# Designing a nanobody against an IrrE N-terminal-like domain

The target is an IrrE N-terminal-like domain-containing protein from Eubacteriales.

Target sequence: MIPTDKLEFICRKCHIIKEFAPLPESILGYYYCDGNYYVILINESIRDDEKLYRCVLAEEIGHYRTTIGDITPRKYMCYRDRLTVDKKEHLALRWATDFMVPTGMLIDTLREWLQPTLDGLVEYFQVTKEFMLHKLRFMSKQNCLWDIDGKRSLYLANFPSVHIYERI

Starting nanobody, numbered sequentially along the chain: QVQLQESGGGLVQAGGSLRLSCAASGSISSFDLLGWYRQAPGKLRELVAAIESDGGLEYADSVKGRFTISRDNAKNTVYLQMNSLKAEDTAVYYCNAFRLRENGADDYWGQGTQVTVSS

This is the structural model for those sequences.
């Protein structure tokens, strides 16, 4: 499980202004750059929902990471086209799910458990169920079969159906 | 790749002291954040103390004034001096080294060392 203080440290290290704000109900988080500042707004309605807060904040940091790219200093530090959000959501979510649920840690967790469950993964990583399903979907696009312990494998070829197969 | 190994845990009486050590298999000077976390049974892992690469320090409110984090870059070791120990400090203590990368992060954890404070 990635502690929440890591997400907040990234904001400090990258000089991202993070604020809770009264956003519309349909918007949980929002990232923008105004030419001089990087800003993440988190809907104040989720302040006390720790799992959701963690996932939303990670995704907004994902937008920063995937729209800035290289952190080498450049003139005019960033630019952002707010209208391209839909095309960029895939990249931001991939970054966030890889950060919050590292593939190696996920496989290590499956290796340790006798009967792994989706709910167990959700509770171990302290993310939402929807966020974990996004992680598994990204993994399915990389490889259909993931070795767990030489005897068991995570099979993702029929995602959203998820299976653990055991060698005979 | 960096491996972390904790030592110095054990059983101690309330009001006593322990010093935890975390030996790294490689240089710690390149990490953005070095820290100690703890996990009591049935609870989530929580931050105890952290030291940033620029020397910035962070402590959990419950340990301020009692615990001190430090590092020795020459020995690739992170320390946690724990004074005035209380029963509530009983937990497994984990060393952590964190570095943000361009594409992801390095996040290394030790195996943990048990600290038990008896009354």
């Amino acid at each position: 499980m990635i502690p929440t203080d890591k997400l907040e440290f990234i904001c400090r290290k990258c000089h991202i202004i993070k604020e809770f704000a009264p956003l519309p109900e349909s918007i949980l988080g929002y990232y923008y750059c105004d030419g001089n500042y990087y800003v993440i707004l988190i809907n104040e309605s989720i302040r006390d929902d720790e799992k959701l807060y963690r996932c939303v904040l990670a995704e907004e940091i994902g937008h920063y990471r995937t729209t800035i790219g290289d952190i080498t200093p450049r003139k005019y530090m960033c630019y952002r086209d707010r209208l391209t959000v839909d095309k960029k959501e895939h990249l931001a979510l991939r970054w966030a799910t890889d950060f919050m649920v590292p593939t190696g840690m996920l496989i290590d967790t499956l290796r340790e458990w006798l009967q792994p469950t989706l709910d167990g993964l959700v509770e171990y990583f302290q993310v939402t169920k929807e966020f974990m399903l996004h992680k598994l979907r990204f993994m399915s696009k990389q490889n259909c079969l993931w070795d767990i312990d030489g005897k068991r494998s995570l099979y993702l070829a029929n995602f959203p159906s998820v299976h653990i197969y055991e060698r005979i | 790749q960096v491996q972390l190994q904790e030592s110095g845990g054990g059983l101690v009486q309330a009001g006593g002291s322990l010093r935890l050590s975390c030996a790294a298999s490689g240089s710690i000077s390149s990490f953005d954040l070095l820290g100690w976390y703890r996990q009591a049974p049935g609870k989530l892992r929580e931050l105890v103390a952290a030291i940033e690469s620029d020397g910035g320090l962070e402590y959990a409110d419950s340990v301020k004034g009692r615990f001190t984090i430090s590092r020795d870059n020459a020995k690739n070791t992170v320390y946690l001096q724990m004074n005035s120990l209380k029963a509530e400090d009983t937990a497994v203590y984990y060393c952590n080294a964190f570095r943000l990368r361009e594409n992801g992060a390095d996040d290394y954890w030790g195996q943990g060392t048990q600290v038990t404070v008896s009354s």

All structures here are computed, and the effect of each change is inferred from how a model rates the predicted interface, with nothing measured.

## The contacts around target Lys6 and Phe9

Round 1 changes the binder's asparagine 96 to threonine and phenylalanine 98 to isoleucine, both in CDR3. Asn96 hydrogen-bonds to target Lys6, while Phe98 rests against target Lys6, Phe9 and Phe99. The variant scores far below the starting design, and the model cannot place it confidently. The shorter threonine may not reach the lysine, and isoleucine lacks a broad ring, so either could be responsible.

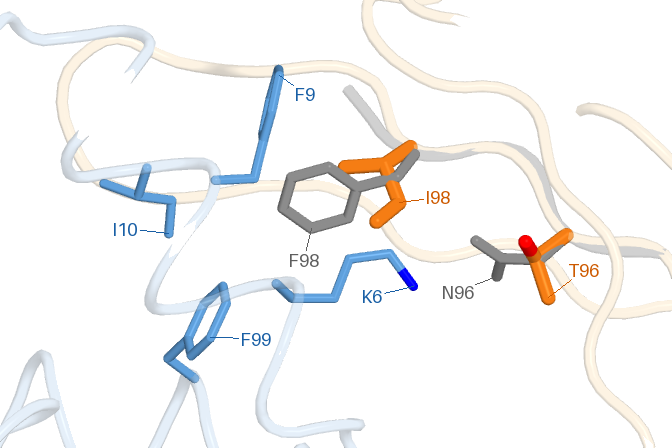
Asparagine 96 to threonine and phenylalanine 98 to isoleucine, overlaid on the earlier pose near target Lys6, Phe9 and Phe99, with old side chains gray, new ones orange and target residues blue. Each close-up shows one of several predicted models, with close polar atoms joined by dashes; the text counts only contacts that most of the models share.

Round 2 changes glutamate 58 to aspartate in CDR2, plus glycine 104 to phenylalanine and aspartate 107 to glycine in CDR3. Glu58 and Asp107 form salt bridges with target Arg12 and Lys6 respectively, and Gly104 grazes target Arg65 and Trp95. Predicted binding is worse. Both bridges vanish, binder Leu33 leaves Lys6, and Phe104 only brushes Trp95, which probably offers little compensation.

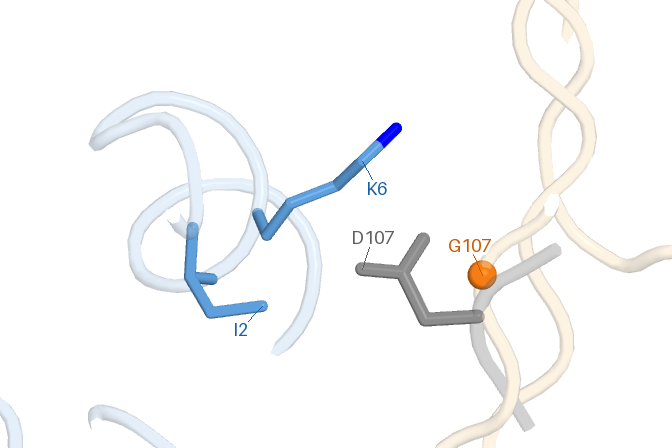
Aspartate 107 to glycine, with target Ile2 and Lys6.

Round 3 turns to CDR1, changing aspartate 32 to alanine and leucine 33 to phenylalanine. Asp32 lies against target Phe9 and Lys13 and pairs with the lysine's charge, while Leu33 contacts target Lys6 and Phe9. By the model, this variant is far less likely to bind, and no reliable pose emerges. The missing charge or crowding by the new ring could explain it.

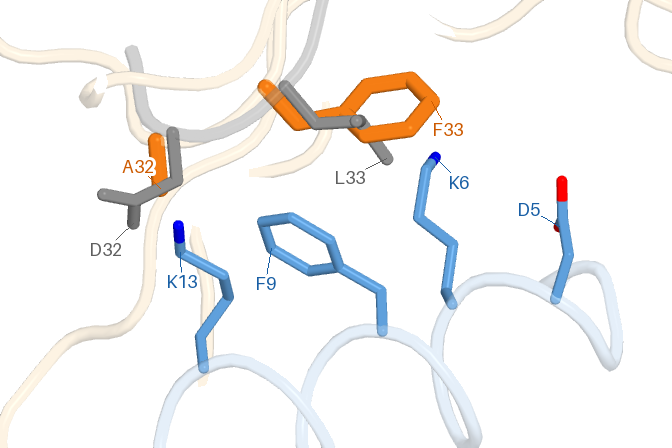
Aspartate 32 to alanine and leucine 33 to phenylalanine, with target Lys6, Phe9 and Lys13.

Round 4 changes aspartate 32 to serine and phenylalanine 98 to tyrosine, at the binder's contacts with target Lys13 and with the Lys6, Phe9 and Phe99 patch. It scores far below the start and has no dependable pose. Serine cannot form a salt bridge, and tyrosine's hydroxyl may fit poorly in a largely nonpolar spot. The starting design remains the current lead.

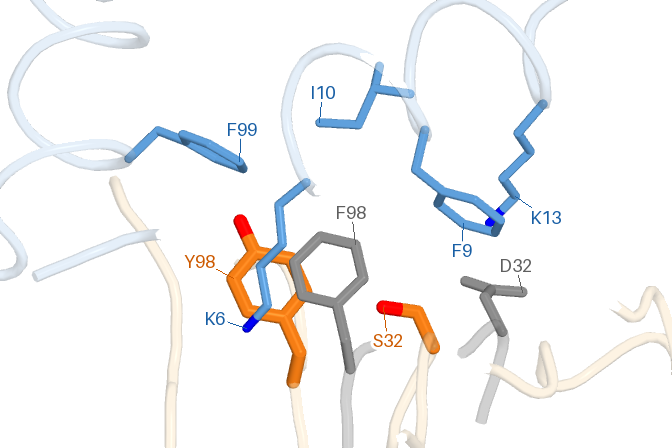
Aspartate 32 to serine and phenylalanine 98 to tyrosine, with target Lys6, Phe9, Lys13 and Phe99.

## Target Arg65, Lys13 and the nonpolar surface nearby

Round 5 changes serine 53 to asparagine in CDR2 and leucine 100 to glutamate in CDR3. Ser53 has no stable contact, and Leu100 leans on target Ile10 and Arg65. The variant is predicted to bind better and becomes the current lead.

Glu100 forms a salt bridge with Arg65 and lies against target Phe99, while Asn53 makes no lasting contact in this structure. The nanobody also shifts: its Glu52 and Asp54 gain bridges to target Lys13, and its Asp107 meets target Ile2. In exchange, binder Leu44 leaves target Gln126, Phe98 leaves Phe9, and Arg101 loses a backbone hydrogen bond to Arg65. Better charge pairing is a plausible reason for the gain, though neither change is tested alone.

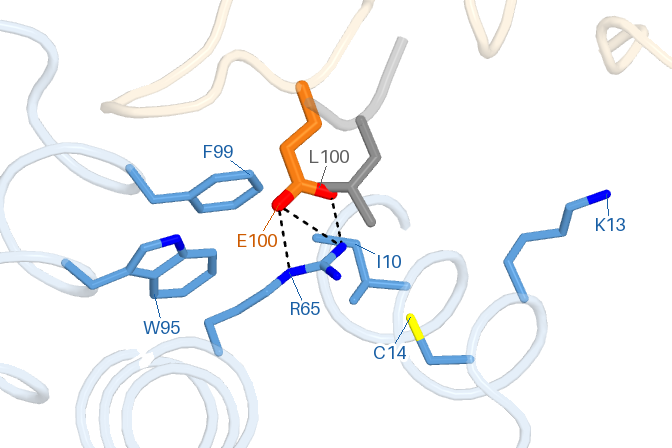
Leucine 100 to glutamate, with target Ile10, Arg65 and Phe99.

Round 6 changes aspartate 32 to arginine and leucine 33 to tryptophan. In the current lead, both binder residues touch target Phe9, and Leu33 also touches Lys6. The result scores far lower, with its placement uncertain. Arginine may be repelled by the target's nearby positive charges, and tryptophan may be too bulky.

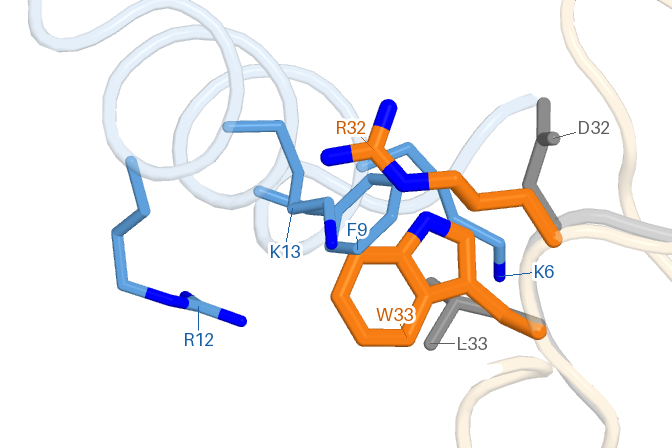
Aspartate 32 to arginine and leucine 33 to tryptophan, overlaid on the earlier pose near target Lys6, Phe9, Arg12 and Lys13.

Round 7 changes aspartate 54 to serine and phenylalanine 98 to glycine. Asp54 pairs with target Lys13, and Phe98 covers target Lys6 and Phe99. Binding is predicted to be far worse, and the model settles on no pose. Removing a charge and a whole ring together probably takes away too much support.

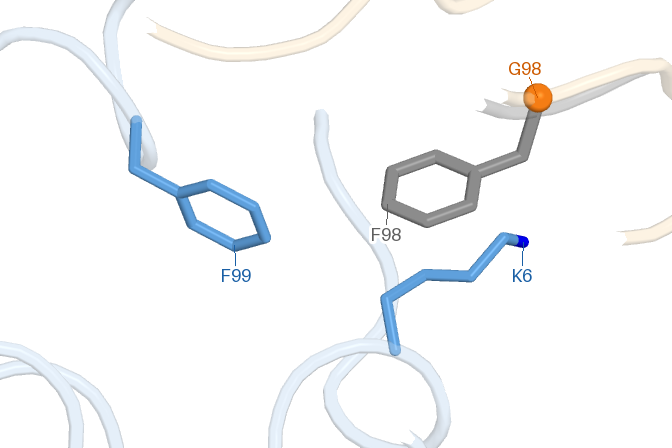
Phenylalanine 98 to glycine, overlaid on the earlier pose near target Lys6 and Phe99.

Round 8 changes leucine 33 to serine, phenylalanine 98 to lysine and glutamate 100 to tyrosine. Between them, the old side chains pack against target Lys6, Phe9 and Phe99 and bridge to Arg65. This variant falls far below the current lead, without a trustworthy pose. Likely costs include lost nonpolar contact, a lost salt bridge and a positive charge placed beside Lys6.

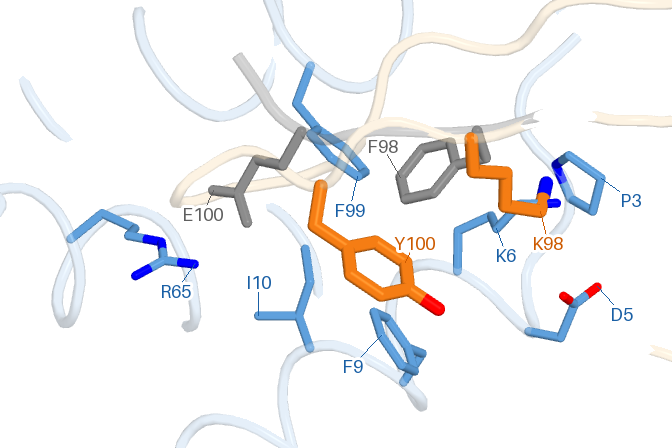
Phenylalanine 98 to lysine and glutamate 100 to tyrosine, overlaid on the earlier pose near target Lys6, Phe9, Arg65 and Phe99.

## CDR2 beside target Arg12, and CDR3 beside target Asp98

Round 9 changes glutamate 52 to aspartate and asparagine 103 to serine. Glu52 touches target Phe9 and bridges to both Arg12 and Lys13, whereas Asn103 hardly reaches target Asp98. The model rates the variant more likely to bind, and both changes are carried forward. Asp52 keeps Phe9 and Lys13 but gives up Arg12, and Ser103 hydrogen-bonds to Asp98. The new bond may account for the gain, and that Arg12 bridge appears dispensable.

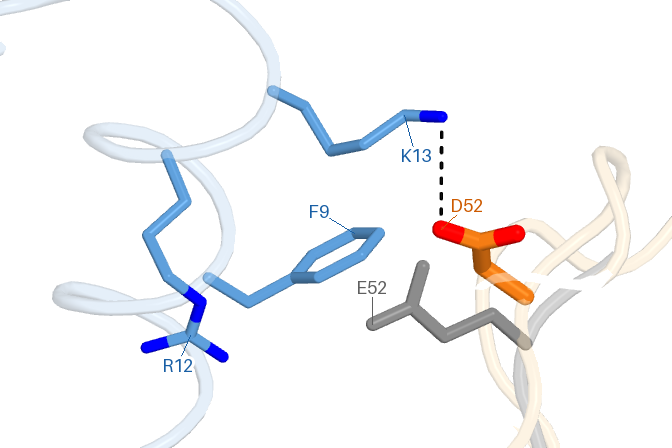
Glutamate 52 to aspartate, with target Phe9, Arg12 and Lys13.

Round 10 changes glutamate 100 to aspartate, serine 103 to isoleucine and glycine 104 to isoleucine. Glu100 engages target Arg65 and Phe99, Ser103 bonds to target Asp98, and Gly104 skims Asp98 and Phe99. The design scores far below the current lead.

Asp100 retains the Arg65 bridge but trades Phe99 for target Ile10. Ile103 merely brushes target Trp95, and Ile104 finds no stable partner. The pose moves, so binder Asp52 and Asp54 lose Lys13 and Tyr37 loses a hydrogen bond to Lys6. Binder Asp32, Leu44 and Glu102 pick up contacts, apparently too little to offset these losses. An acid at position 100 is evidently not enough by itself.

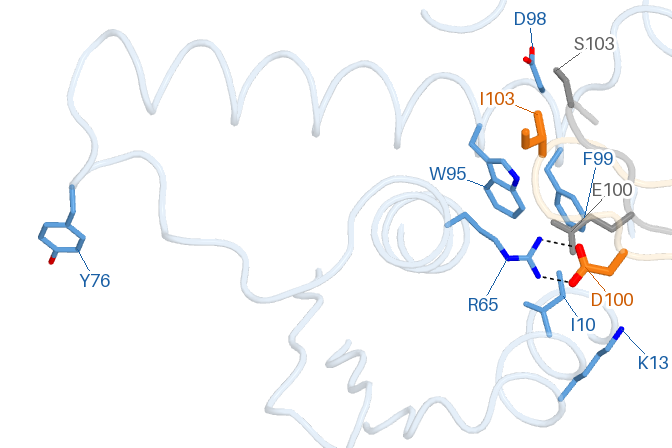
Glutamate 100 to aspartate and serine 103 to isoleucine, with target Ile10, Arg65, Trp95, Asp98 and Phe99.

Round 11 changes leucine 34 to methionine, glycine 56 to valine and glutamate 58 to tyrosine. Of the three, only Glu58 has a steady contact, its salt bridge to target Arg12. The variant scores above the current lead and replaces it.

Tyr58 now packs against target Phe9, while Met34 and Val56 make no lasting contact. Binder Asp32 lets go of Phe9, and Tyr37 of target Asp5. Contact between two rings may be worth more here than the bridge, although indirect effects of the other two changes cannot be excluded.

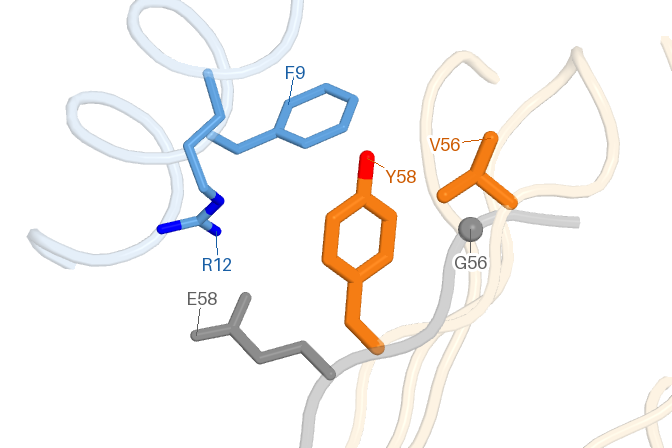
Glycine 56 to valine and glutamate 58 to tyrosine, with target Phe9 and Arg12.

Round 12 changes glutamate 100 to phenylalanine, glutamate 102 to threonine and glycine 104 to valine. Glu100 holds target Arg65 and Phe99, while the other two only graze target Trp95, Asp98 and Phe99. The model finds binding far less likely and offers no convincing pose. The Arg65 bridge is no longer possible, and valine may restrict a loop shape that glycine allows.

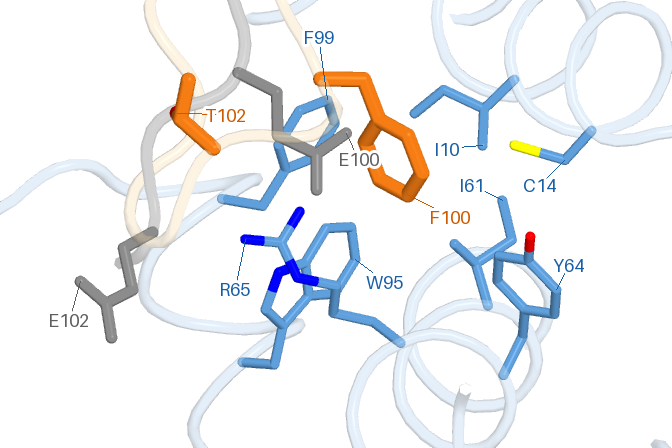
Glutamate 100 to phenylalanine and glutamate 102 to threonine, with target Ile10, Arg65, Trp95 and Phe99.

Round 13 changes aspartate 52 to glutamate, tyrosine 58 to glutamate and serine 103 to threonine. Asp52 and Tyr58 both touch target Phe9, Asp52 pairs with Lys13, and Ser103 bonds to Asp98. The variant is predicted to bind worse.

Both glutamates bridge to target Arg12, Glu52 keeps Phe9 and Lys13, and binder Asp32 and Tyr37 regain Phe9 and Asp5. However, the tyrosine ring is gone and Thr103 scarcely meets Asp98. This suggests that extra salt bridges need not make up for lost packing and a lost hydrogen bond.

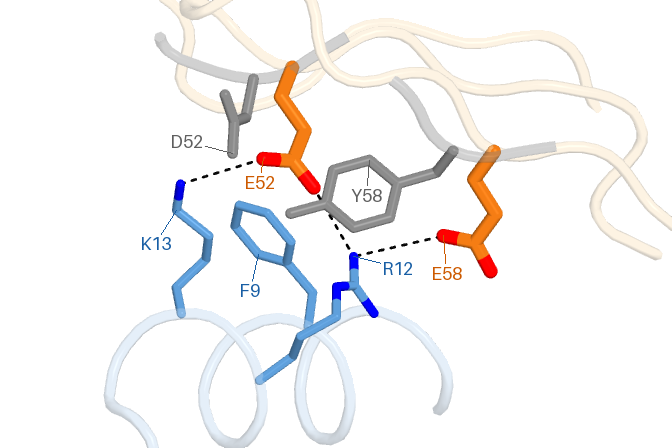
Aspartate 52 to glutamate and tyrosine 58 to glutamate, with target Phe9, Arg12 and Lys13.

## The polar partners of target Lys6, Lys13 and Arg65

Round 14 changes asparagine 53 to leucine and asparagine 96 to histidine. In the current lead, Asn53 hydrogen-bonds to target Lys13 and Asn96 to target Lys6. The pair scores far lower and cannot be positioned with confidence. Leucine's side chain cannot accept a hydrogen bond, and histidine may not reproduce asparagine's geometry.

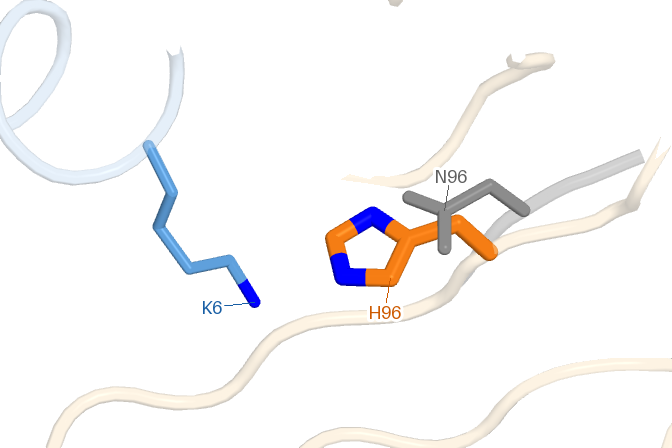
Asparagine 96 to histidine, with target Lys6.

Round 15 changes glutamate 100 to leucine, serine 103 to arginine and glycine 104 to serine, in the stretch facing target Arg65, Asp98 and Phe99. The prediction is for far worse binding.

Leu100 rests on target Ile10 and Arg65, as it does in the starting design. Arg103 does not pair with Asp98 and only skims Arg65 and Trp95, while Ser104 brushes Arg65. Binder Tyr37 swaps its Lys6 hydrogen bond for target Asp5, and Asp32 returns to Phe9. Losing the polar links to both Arg65 and Asp98 is a likely cause.

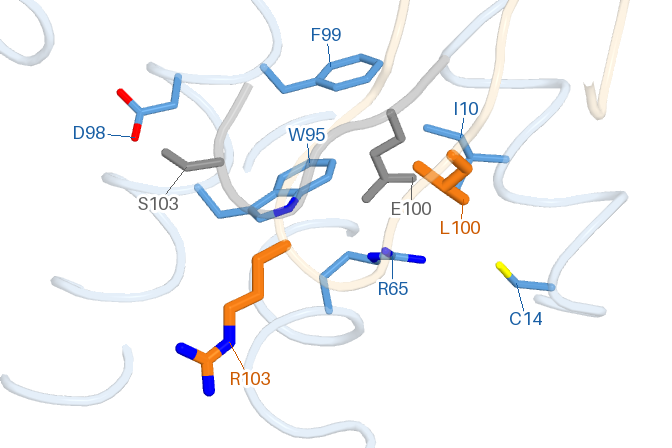
Glutamate 100 to leucine and serine 103 to arginine, with target Ile10, Arg65, Trp95, Asp98 and Phe99.

Round 16 changes asparagine 53 to serine, glutamate 102 to aspartate and aspartate 107 to alanine. Asn53 bonds to target Lys13, Glu102 lightly touches target Trp95, and Asp107 contacts target Ile2 while bridging to Lys6. The variant lands far below the current lead, with no well-defined pose. Alanine cannot pair with Lys6 and serine may fall short of Lys13, so both lysines may lose a partner.

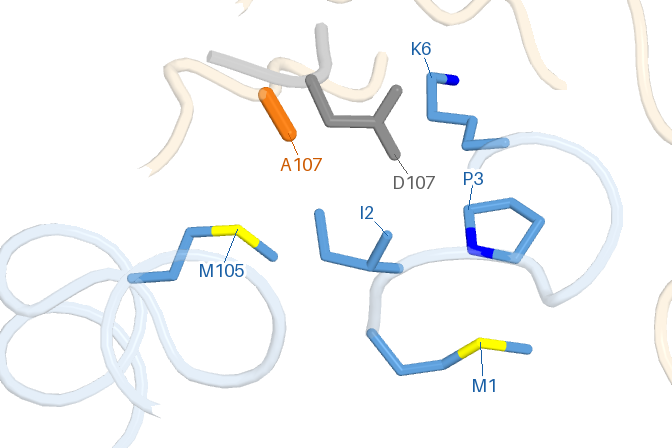
Aspartate 107 to alanine, with target Ile2, Pro3 and Lys6.

## What this target wants from a binder

The best design is the lead from round 11, which scores far above the start and has a confidently predicted interface. It carries Met34, Asp52, Asn53, Val56, Tyr58, Glu100 and Ser103.

Its sequence: QVQLQESGGGLVQAGGSLRLSCAASGSISSFDLMGWYRQAPGKLRELVAAIDNDGVLYYADSVKGRFTISRDNAKNTVYLQMNSLKAEDTAVYYCNAFRERESGADDYWGQGTQVTVSS

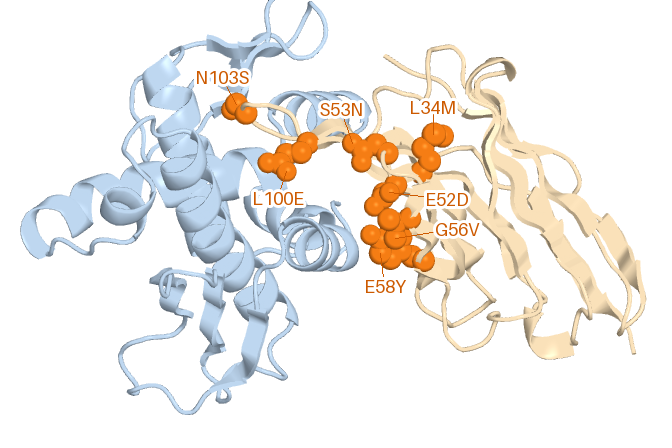
The whole final complex, with the target pale blue, the binder pale orange and the side chains that differ from the start as orange spheres.

The predictions favor acids and hydrogen-bond acceptors around three positive target residues. Target Lys6 takes binder Asp107, Asn96 and Tyr37, and target Lys13 takes Asp52, Asn53 and Asp54. Target Arg65 takes Glu100, which is long enough to lie against Phe99 as well. A small hydroxyl side chain, binder Ser103, suits target Asp98.

They also favor nonpolar and aromatic contact among those charges. Binder Leu33 and Tyr58 cover target Phe9, Phe98 sits against target Lys6 and Phe99, and Ala105 also touches Phe99. The framework's Tyr37 and Trp109 rest on target Pro3. The best design does without salt bridges to target Arg12.

The predictions argue against replacing binder Leu33, Asn96 or Phe98, removing the acid at 54, 100 or 107, or adding bulk at Gly104. Positive side chains near the target's lysines and Arg65 also appear only in designs that score far lower. Because every round combines changes, these preferences are inferred from the overall pattern and are not established for any single residue.